Reshaping a Nanobody Surface Against an HMA Domain-Containing Protein

The target is an HMA domain-containing protein from Aequorivita, and the binder is a nanobody (VHH); residues in each are numbered sequentially along the chain shown.

Target sequence: MFELTTLDLNQTTTLNQQVLVFGSNIDTQLKETVVKVLLQDLPGVTDISVDRDNWERILRLECNPEVPSDLVVAKVRSIGFKCYELVG

Starting nanobody, the first template: QVQLQESGGGSVQAGGSLRLSCVASGSISRMLLVDWYRQAPGKQRELVAGILFNGKTKYGDFVKGRFTISRDNAKNTVYLQMDSLKPEDTAVYYCAALVSRGGEVEGDYWGHGTQVTVSS

In silico complex, binder last:
Amino acid sequence: MFELTTLDLNQTTTLNQQVLVFGSNIDTQLKETVVKVLLQDLPGVTDISVDRDNWERILRLECNPEVPSDLVVAKVRSIGFKCYELVG
Amino acid sequence: QVQLQESGGGSVQAGGSLRLSCVASGSISRMLLVDWYRQAPGKQRELVAGILFNGKTKYGDFVKGRFTISRDNAKNTVYLQMDSLKPEDTAVYYCAALVSRGGEVEGDYWGHGTQVTVSS
């Protein structure tokens, strides 16, 4: 047995996480709570944070590289928030 | 415009129970989150309980187990059942809500508060 592919059996522990960053209108604690619960249901998301003190109300995700940023934007917008990707 | 009104507060002996109600009025598409907060004189406001759009509930660490939040969708009402009340639960209780209306998030909306007084 040369290699057991435990990575195929454990989708939550893989190495190459990406960081996605978005501007938003998440400017209160209640708004942050709702968006976090919404995004926790996405497969591959491991961390969600919001910098409400930033003028763009930065939404930050750590997630699997396969999570598309367009999917995140669409999902956040679907419950009525503003959301746009910040890529540089 | 959305308005929130709390009711069900009052005075009760320690060990007793109260049921608070938060009624939302106005044209809303969806209640995304309804929280109960409390504030005693000279203290910071603190989370008591919340119920989210997906039915998930949350509780403040020290009130979990004694209080139960629930929703009646037909009445646009969220309840806080408060059992085994203690004098330290004495506070003004506020409901707060985030809703969607016309495809946009709206809030935070706050009620006026209802007094809960627990005597020993």

The structures described here were computed, and so were the effects on binding, which were judged from the modeled interface and not measured in a laboratory.

1. In terms of binding, L33→D was predicted to be a large step backward from the template. L33 sits in CDR1 of the nanobody, and in the template its side chain packed against L30, T33 and V34 of the target, a patch that is mostly greasy. The change replaced a hydrophobic side chain with a shorter one that carries a negative charge. The model did not settle on a dependable position for D33, so its new contacts cannot be described. The likely reason for the loss is that a charged group gains little from leucine and valine neighbors and pays a cost when it is pulled out of water to sit beside them. The template kept L33.

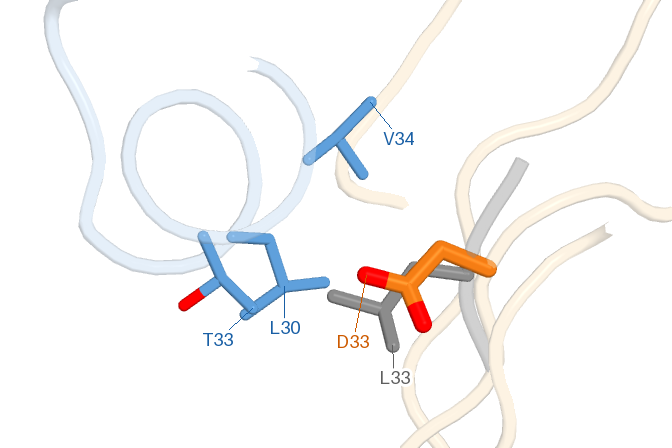
Close-up of L33→D laid onto the earlier pose, with the old side chain in gray, the new one in orange, and the target's L30, T33 and V34 in blue. Only one of the repeated predictions is pictured each time, with dashes for its possible hydrogen bonds; some don't hold up in repeat predictions, and the text doesn't count them.

2. The E104→H variant was thought to leave this binder about as able to bind the target as before. E104 belongs to CDR3, and in the template it made only slight contact with the target's G80. The change removed a negative charge and put an aromatic ring, usually neutral, in its place. H104 touched G80 just as lightly as E104 had. A side chain that leans so little on the target probably has little to lose or gain, which would fit the flat result. The template therefore kept E104.

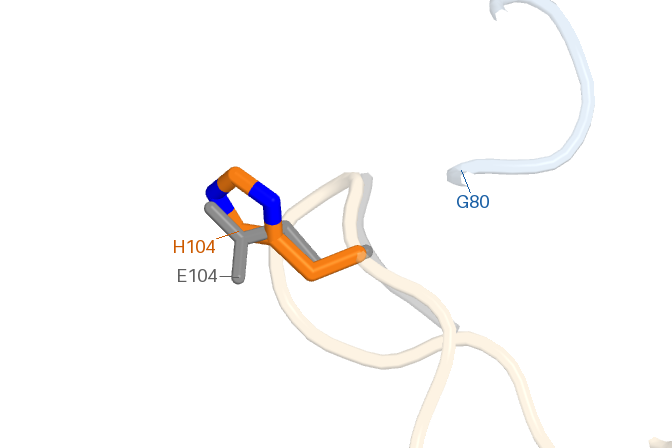
Close-up of E104→H beside the target's G80.

3. What was modeled in this mutant was L52→F, and it appeared to enhance binding to the target. L52 lies in CDR2, where it packed against the target's V34 and V37. Phenylalanine is also hydrophobic, but it is larger and aromatic. F52 held on to both valines and packed against the target's T33 as well. Elsewhere, V105 of the binder gained a contact with the target's K31. The extra nonpolar surface of the ring is a plausible source of the predicted gain, since it covered more of the target without giving up what leucine already reached. L52→F was carried forward, and the template now had F52.

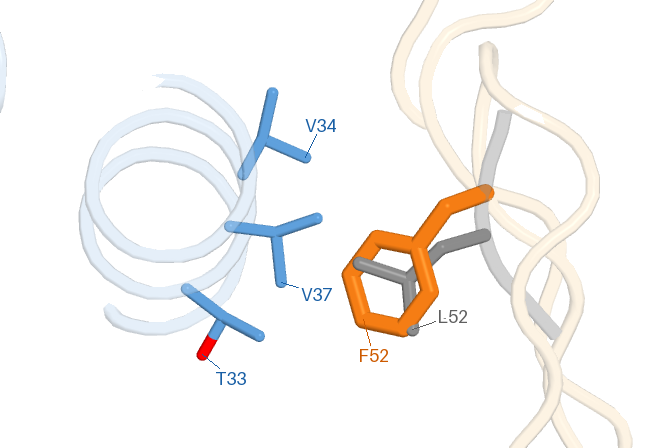
Close-up of L52→F with the target's T33, V34 and V37.

4. In terms of binding, F53→L was a large step backward from the template, according to the prediction. F53 is the next residue along in CDR2, and its ring packed against V34 and L38 of the target. The change kept the position hydrophobic but made the side chain smaller and took away the aromatic ring. L53 lost both of those contacts and was left with only a faint touch on the target's I79. The probable explanation is size: leucine seems too small to fill the space that the phenylalanine ring had occupied. Greasy character alone was evidently not enough here, although the neighboring position had accepted either leucine or phenylalanine. F53 stayed in the template.

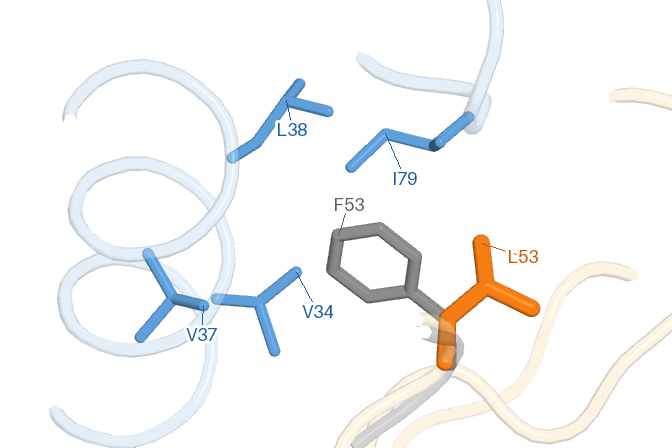
Close-up of F53→L with the target's V34, V37, L38 and I79.

5. The L33→I variant was expected to leave this binder just as able to bind the target, with no clear difference from the template. This mutant returned to the CDR1 position of the first one, where L33 now packed against the target's L30 and V34. Isoleucine has the same number of carbon atoms as leucine and is equally nonpolar; only the branching of the side chain differs. I33 packed against the same two target residues. With size, character and contacts all preserved, an even result is what one would infer. The change brought no advantage, so the template went on with L33.

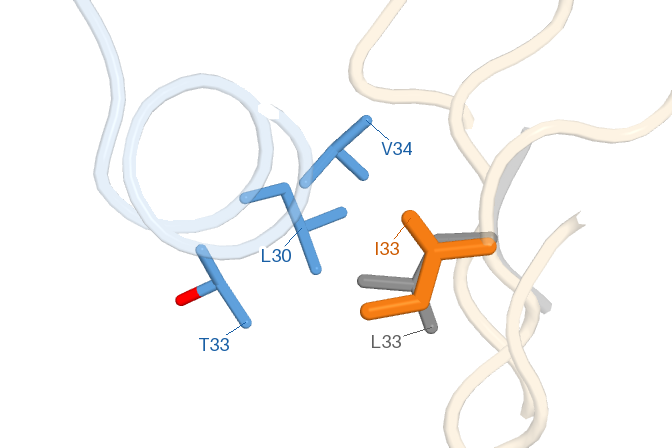
Close-up of L33→I with the target's L30, T33 and V34.

6. What was modeled next was L33→Q, and it appeared to impair binding to the target. Glutamine is close to leucine in size but has a polar, uncharged end. Where L33 had packed firmly on the target's L30 and V34, Q33 only grazed L30, T33 and V34. Two contacts made by other binder residues also disappeared: L32 no longer packed on the target's V34, and V105 no longer packed on its K31. Polarity is the likely culprit, because a side chain of similar length failed to hold the same greasy neighbors. The predicted loss was plain, though smaller than the one seen with D33. L33 was retained.

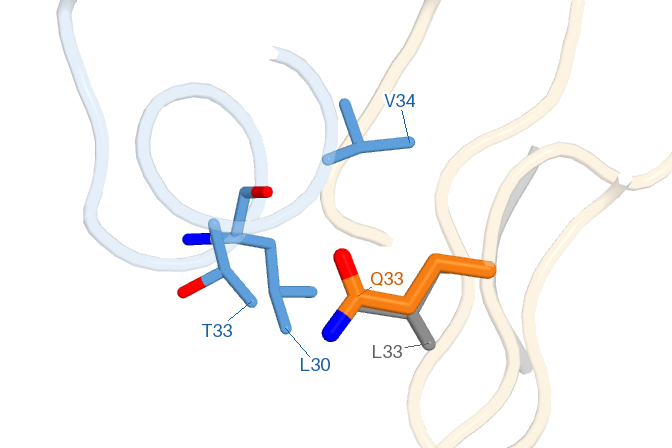
Close-up of L33→Q with the target's L30, T33 and V34.

7. In terms of binding, V105→D was predicted to be a step backward from the template. V105 is a CDR3 residue that did two jobs: its side chain packed on the target's K31, G80 and F81, and its backbone shared a hydrogen bond with the backbone of G80. D105 kept no steady contact with the target at all. The rest of the interface shifted too. L32 gained packing on the target's F81, F53 on I79 and E104 on K82, while L33 lost its packing on L30 and D108 lost its hydrogen bond to T28. The new contacts evidently did not make up for those lost. A small charged side chain is a poor replacement for valine beside a ring such as F81, which probably contributed to the result. The template kept V105.

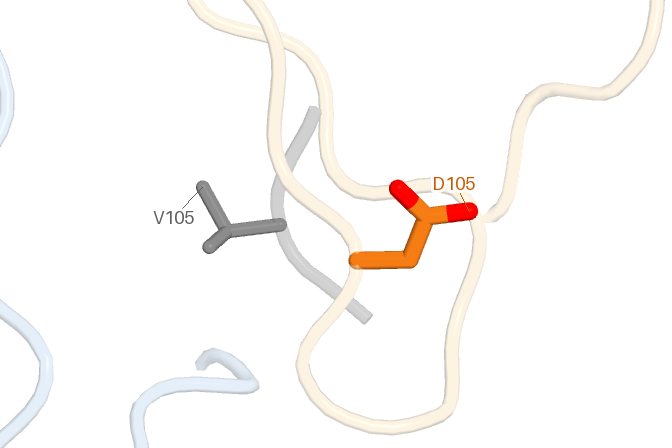
Close-up of V105→D, with the old binder laid onto the new pose and no target residue near enough to be drawn.

8. The L98→Y variant was thought to leave this binder far less able to bind the target. L98 sits in CDR3 and packed on L30, K31 and V34 of the target. Tyrosine is much bulkier, with an aromatic ring and a hydroxyl group. Y98 still packed on L30 and V34 but lost K31. The greater damage appeared around it: L33 lost its packing on both L30 and V34, and F52 lost its packing on V34. The larger side chain may have crowded its neighbors off the hydrophobic patch they shared. More aromatic surface had accompanied a predicted gain at position 52, but it did not do so here. The template continued with L98.

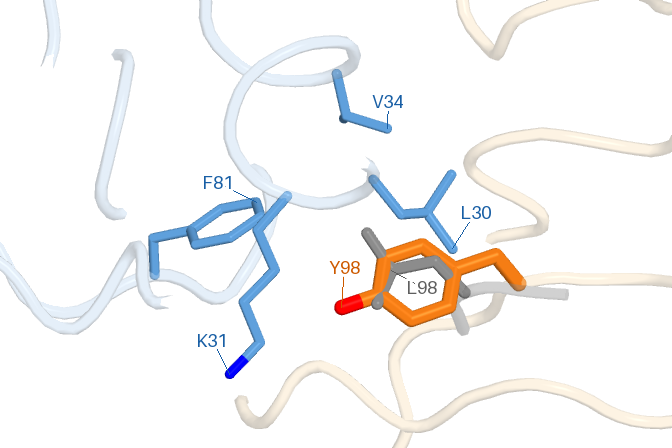
Close-up of L98→Y with the target's L30, K31, V34 and F81.

9. What was modeled in this case was R30→S, and it appeared to leave binding to the target essentially unaffected. R30 is in CDR1, at the fringe of the contact area, where it only brushed the target's S78 and I79. The change swapped a long, positively charged side chain for a small, neutral, polar one. S30 made no steady contact with the target. Since the arginine had been contributing so little contact, its removal probably cost little. R30 remained in the template.

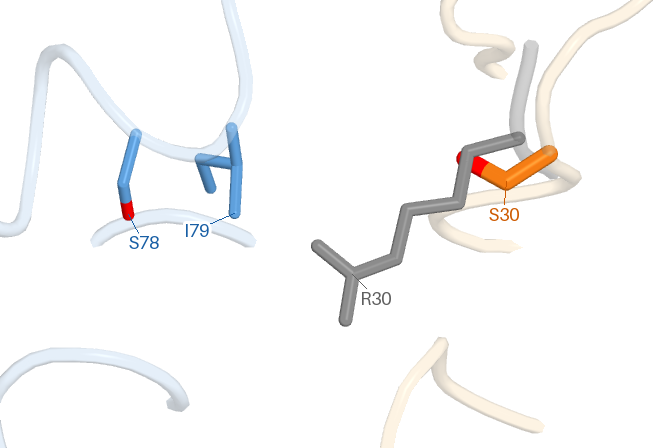
Close-up of R30→S with the target's S78 and I79.

10. In terms of binding, L33→R was a step backward from the template, by the model's estimate. This put a long, positively charged side chain at the CDR1 position where D and Q had already been tried. R33 still packed on the target's L30 and V34, as L33 had. Other contacts were lost, however: L32 no longer packed on V34, and the hydrogen bond from D108 to the target's T28 was gone. Keeping the same contact partners did not rescue the mutant. A charge placed against greasy residues is probably unfavorable whichever its sign, and arginine's extra bulk may have added to the disturbance. L33 was kept once more.

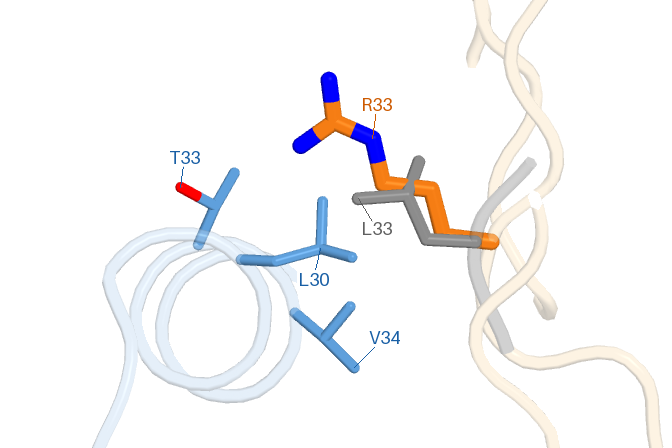
Close-up of L33→R with the target's L30, T33 and V34.

11. The H52 variant, made by F52→H, was predicted to leave this binder less able to bind the target. F52, the CDR2 residue brought in earlier, packed on the target's T33, V34 and V37. Histidine also has an aromatic ring, but a smaller and more polar one. H52 held T33 and V37 and lost V34. This suggests that an aromatic ring is not sufficient in itself, and that the ring also needs to be nonpolar to sit well among the valines. F52 stayed.

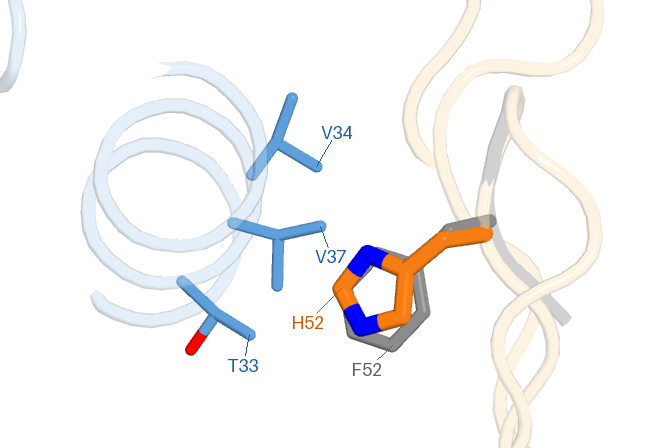
Close-up of F52→H with the target's T33, V34 and V37.

12. What was modeled here was F52→N, and it appeared to impair binding to the target severely. Asparagine is small and polar, with no ring, so this change took away both the bulk and the greasy character of F52. No reliable placement was found for N52, and its contacts cannot be listed. The inference is that T33, V34 and V37 of the target lost the broad nonpolar surface that had covered them. The predicted loss was larger than with H52, which had kept a ring and some of the packing. The template still carried F52.

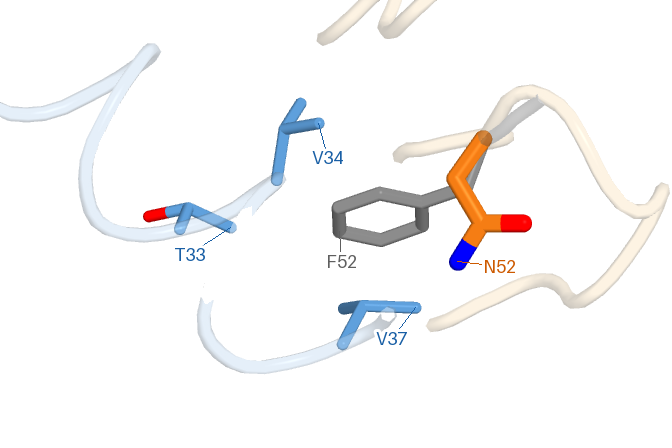
Close-up of F52→N with the target's T33, V34 and V37.

13. In terms of binding, K58→R was predicted to be an improvement over the template. K58 lies toward the end of CDR2 and made only light contact with the target's T33. Arginine keeps the positive charge but spreads it over a larger, flatter end group. R58 touched T33 just as lightly, and no other contact changed. The listed contacts therefore do not explain the gain, and it is safer to leave the cause open. K58→R was carried forward, so the template now combined F52 with R58.

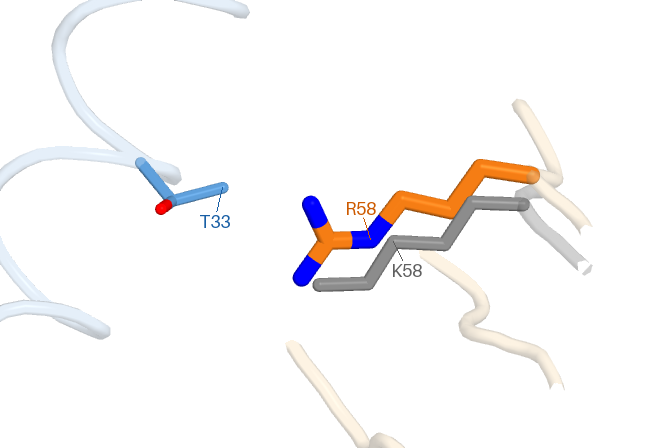
Close-up of K58→R with the target's T33.

14. The R58→H variant was thought to leave this binder less able to bind the target. It altered the residue that had just been introduced, exchanging arginine for a shorter side chain that is mostly neutral at physiological pH. R58 had brushed the target's T33, whereas H58 made no steady contact. The shorter reach, the weaker charge or both may lie behind the predicted loss, but so light a contact offers thin evidence. R58 stayed in the template.

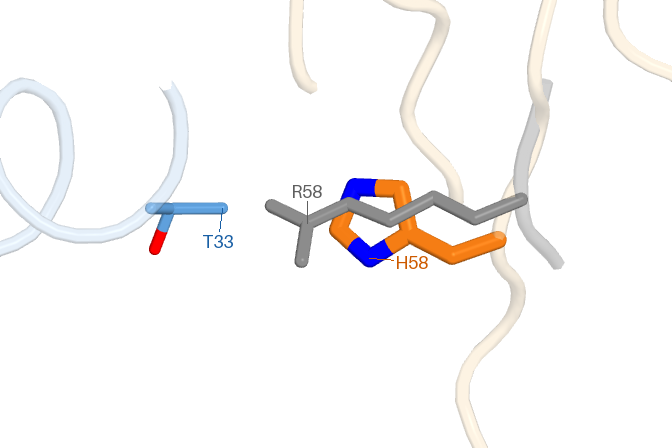
Close-up of R58→H with the target's T33.

15. What was modeled in this mutant was L98→I, and it appeared to enhance binding to the target. In the current template, L98 of CDR3 packed on the target's K31 and V34. I98, equal in size and just as nonpolar, packed on both and on L30 too. Around it, L32 gained packing on I79, F53 gained V37, and the backbone of G107 formed a hydrogen bond to K31. There were losses as well: L33 gave up T33, and F52 gave up V34. On balance the rearrangement was predicted to be favorable, perhaps because isoleucine's different shape fitted the patch better without adding bulk. L98→I was carried forward, and the template now held F52, R58 and I98.

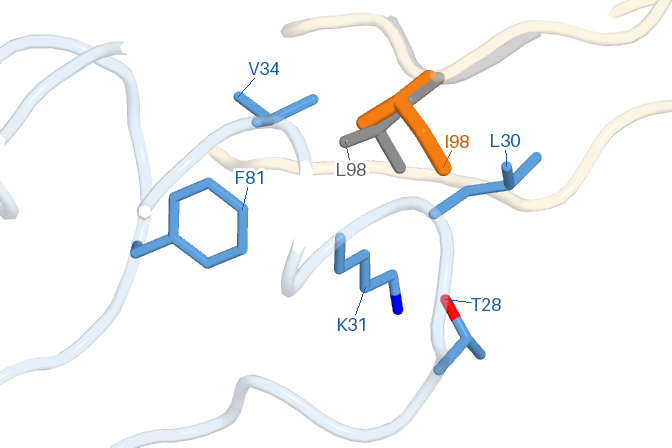
Close-up of L98→I with the target's T28, L30, K31, V34 and F81.

16. In terms of binding, L32→A was a large step backward from the template in the prediction. L32, in CDR1, packed on the target's V34 and I79. Alanine is nonpolar too, but its side chain is a single methyl group. A32 kept some packing on V34 and lost I79. F52 regained its contact with V34, yet this did not offset the change. The likely reason is lost bulk, since the smaller side chain leaves less nonpolar surface against the target. L32 was kept.

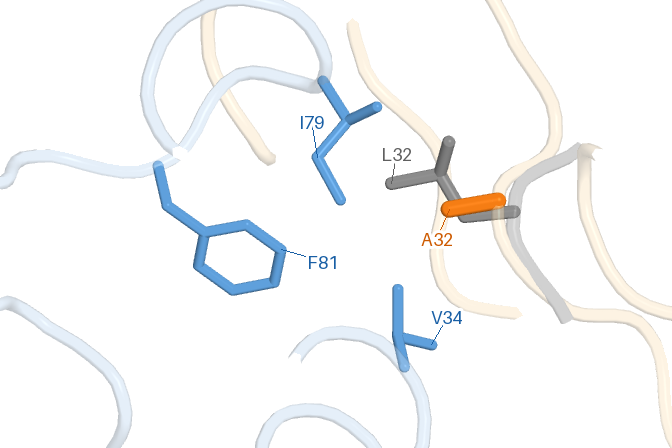
Close-up of L32→A with the target's V34, I79 and F81.

17. The R30→E variant was expected to leave this binder just as able to bind the target. It reversed the charge at the CDR1 position where serine had been tried before. R30 had only skimmed the target's I79, and E30 made no steady contact. Neither removing the charge nor reversing it had a noticeable predicted effect, which suggests that this side chain matters little to the interface. R30 stayed in place.

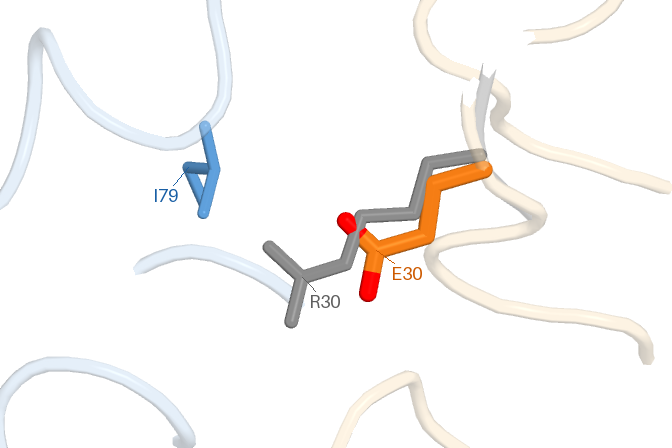
Close-up of R30→E with the target's I79.

The best design overall was the template with L52→F, K58→R and L98→I, predicted to bind far better than the starting nanobody.

Final nanobody: QVQLQESGGGSVQAGGSLRLSCVASGSISRMLLVDWYRQAPGKQRELVAGIFFNGKTRYGDFVKGRFTISRDNAKNTVYLQMDSLKPEDTAVYYCAAIVSRGGEVEGDYWGHGTQVTVSS

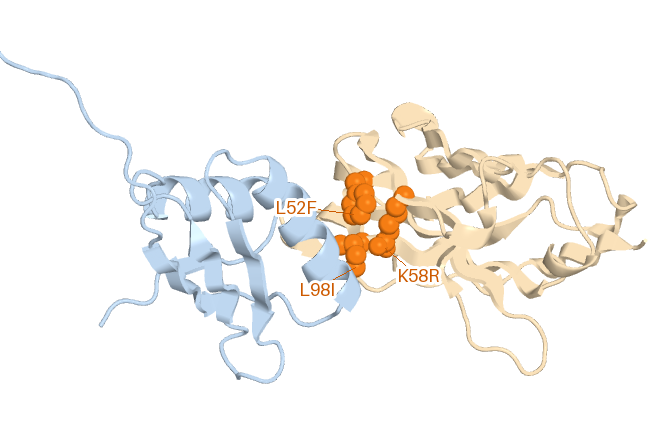
The whole final complex, with the target in pale blue, the binder in pale orange, and the side chains that differ from the start shown as orange spheres.

What this target seems to want is a greasy, well-filled surface laid against its own hydrophobic patch, centered on L30, V34 and V37 and reaching L38, I79 and F81. The predictions favor leucine or isoleucine at position 33 of the binder; D, Q and R all fared worse there, so polar and charged side chains are best avoided. Position 32 favors leucine over alanine, which points to bulk. Position 53 favors phenylalanine, and even leucine was a poor substitute. Position 52 favors phenylalanine over leucine, with histidine and asparagine both predicted to be worse than phenylalanine.

In CDR3, position 98 favors a nonpolar side chain of moderate size, isoleucine ahead of leucine, while bulky tyrosine was strongly disfavored. Position 105 favors valine over aspartate. Position 58 favors arginine over lysine or histidine, for reasons the contacts leave unclear. Positions 30 and 104 tolerated the changes tried, so they offer freedom but no evident gain.

The final model also showed polar contacts at the rim: N54 and K56 of the binder with the target's D41, and D108 with its T28. None of these three residues was varied, so their worth remains untested, though keeping them is a sensible default.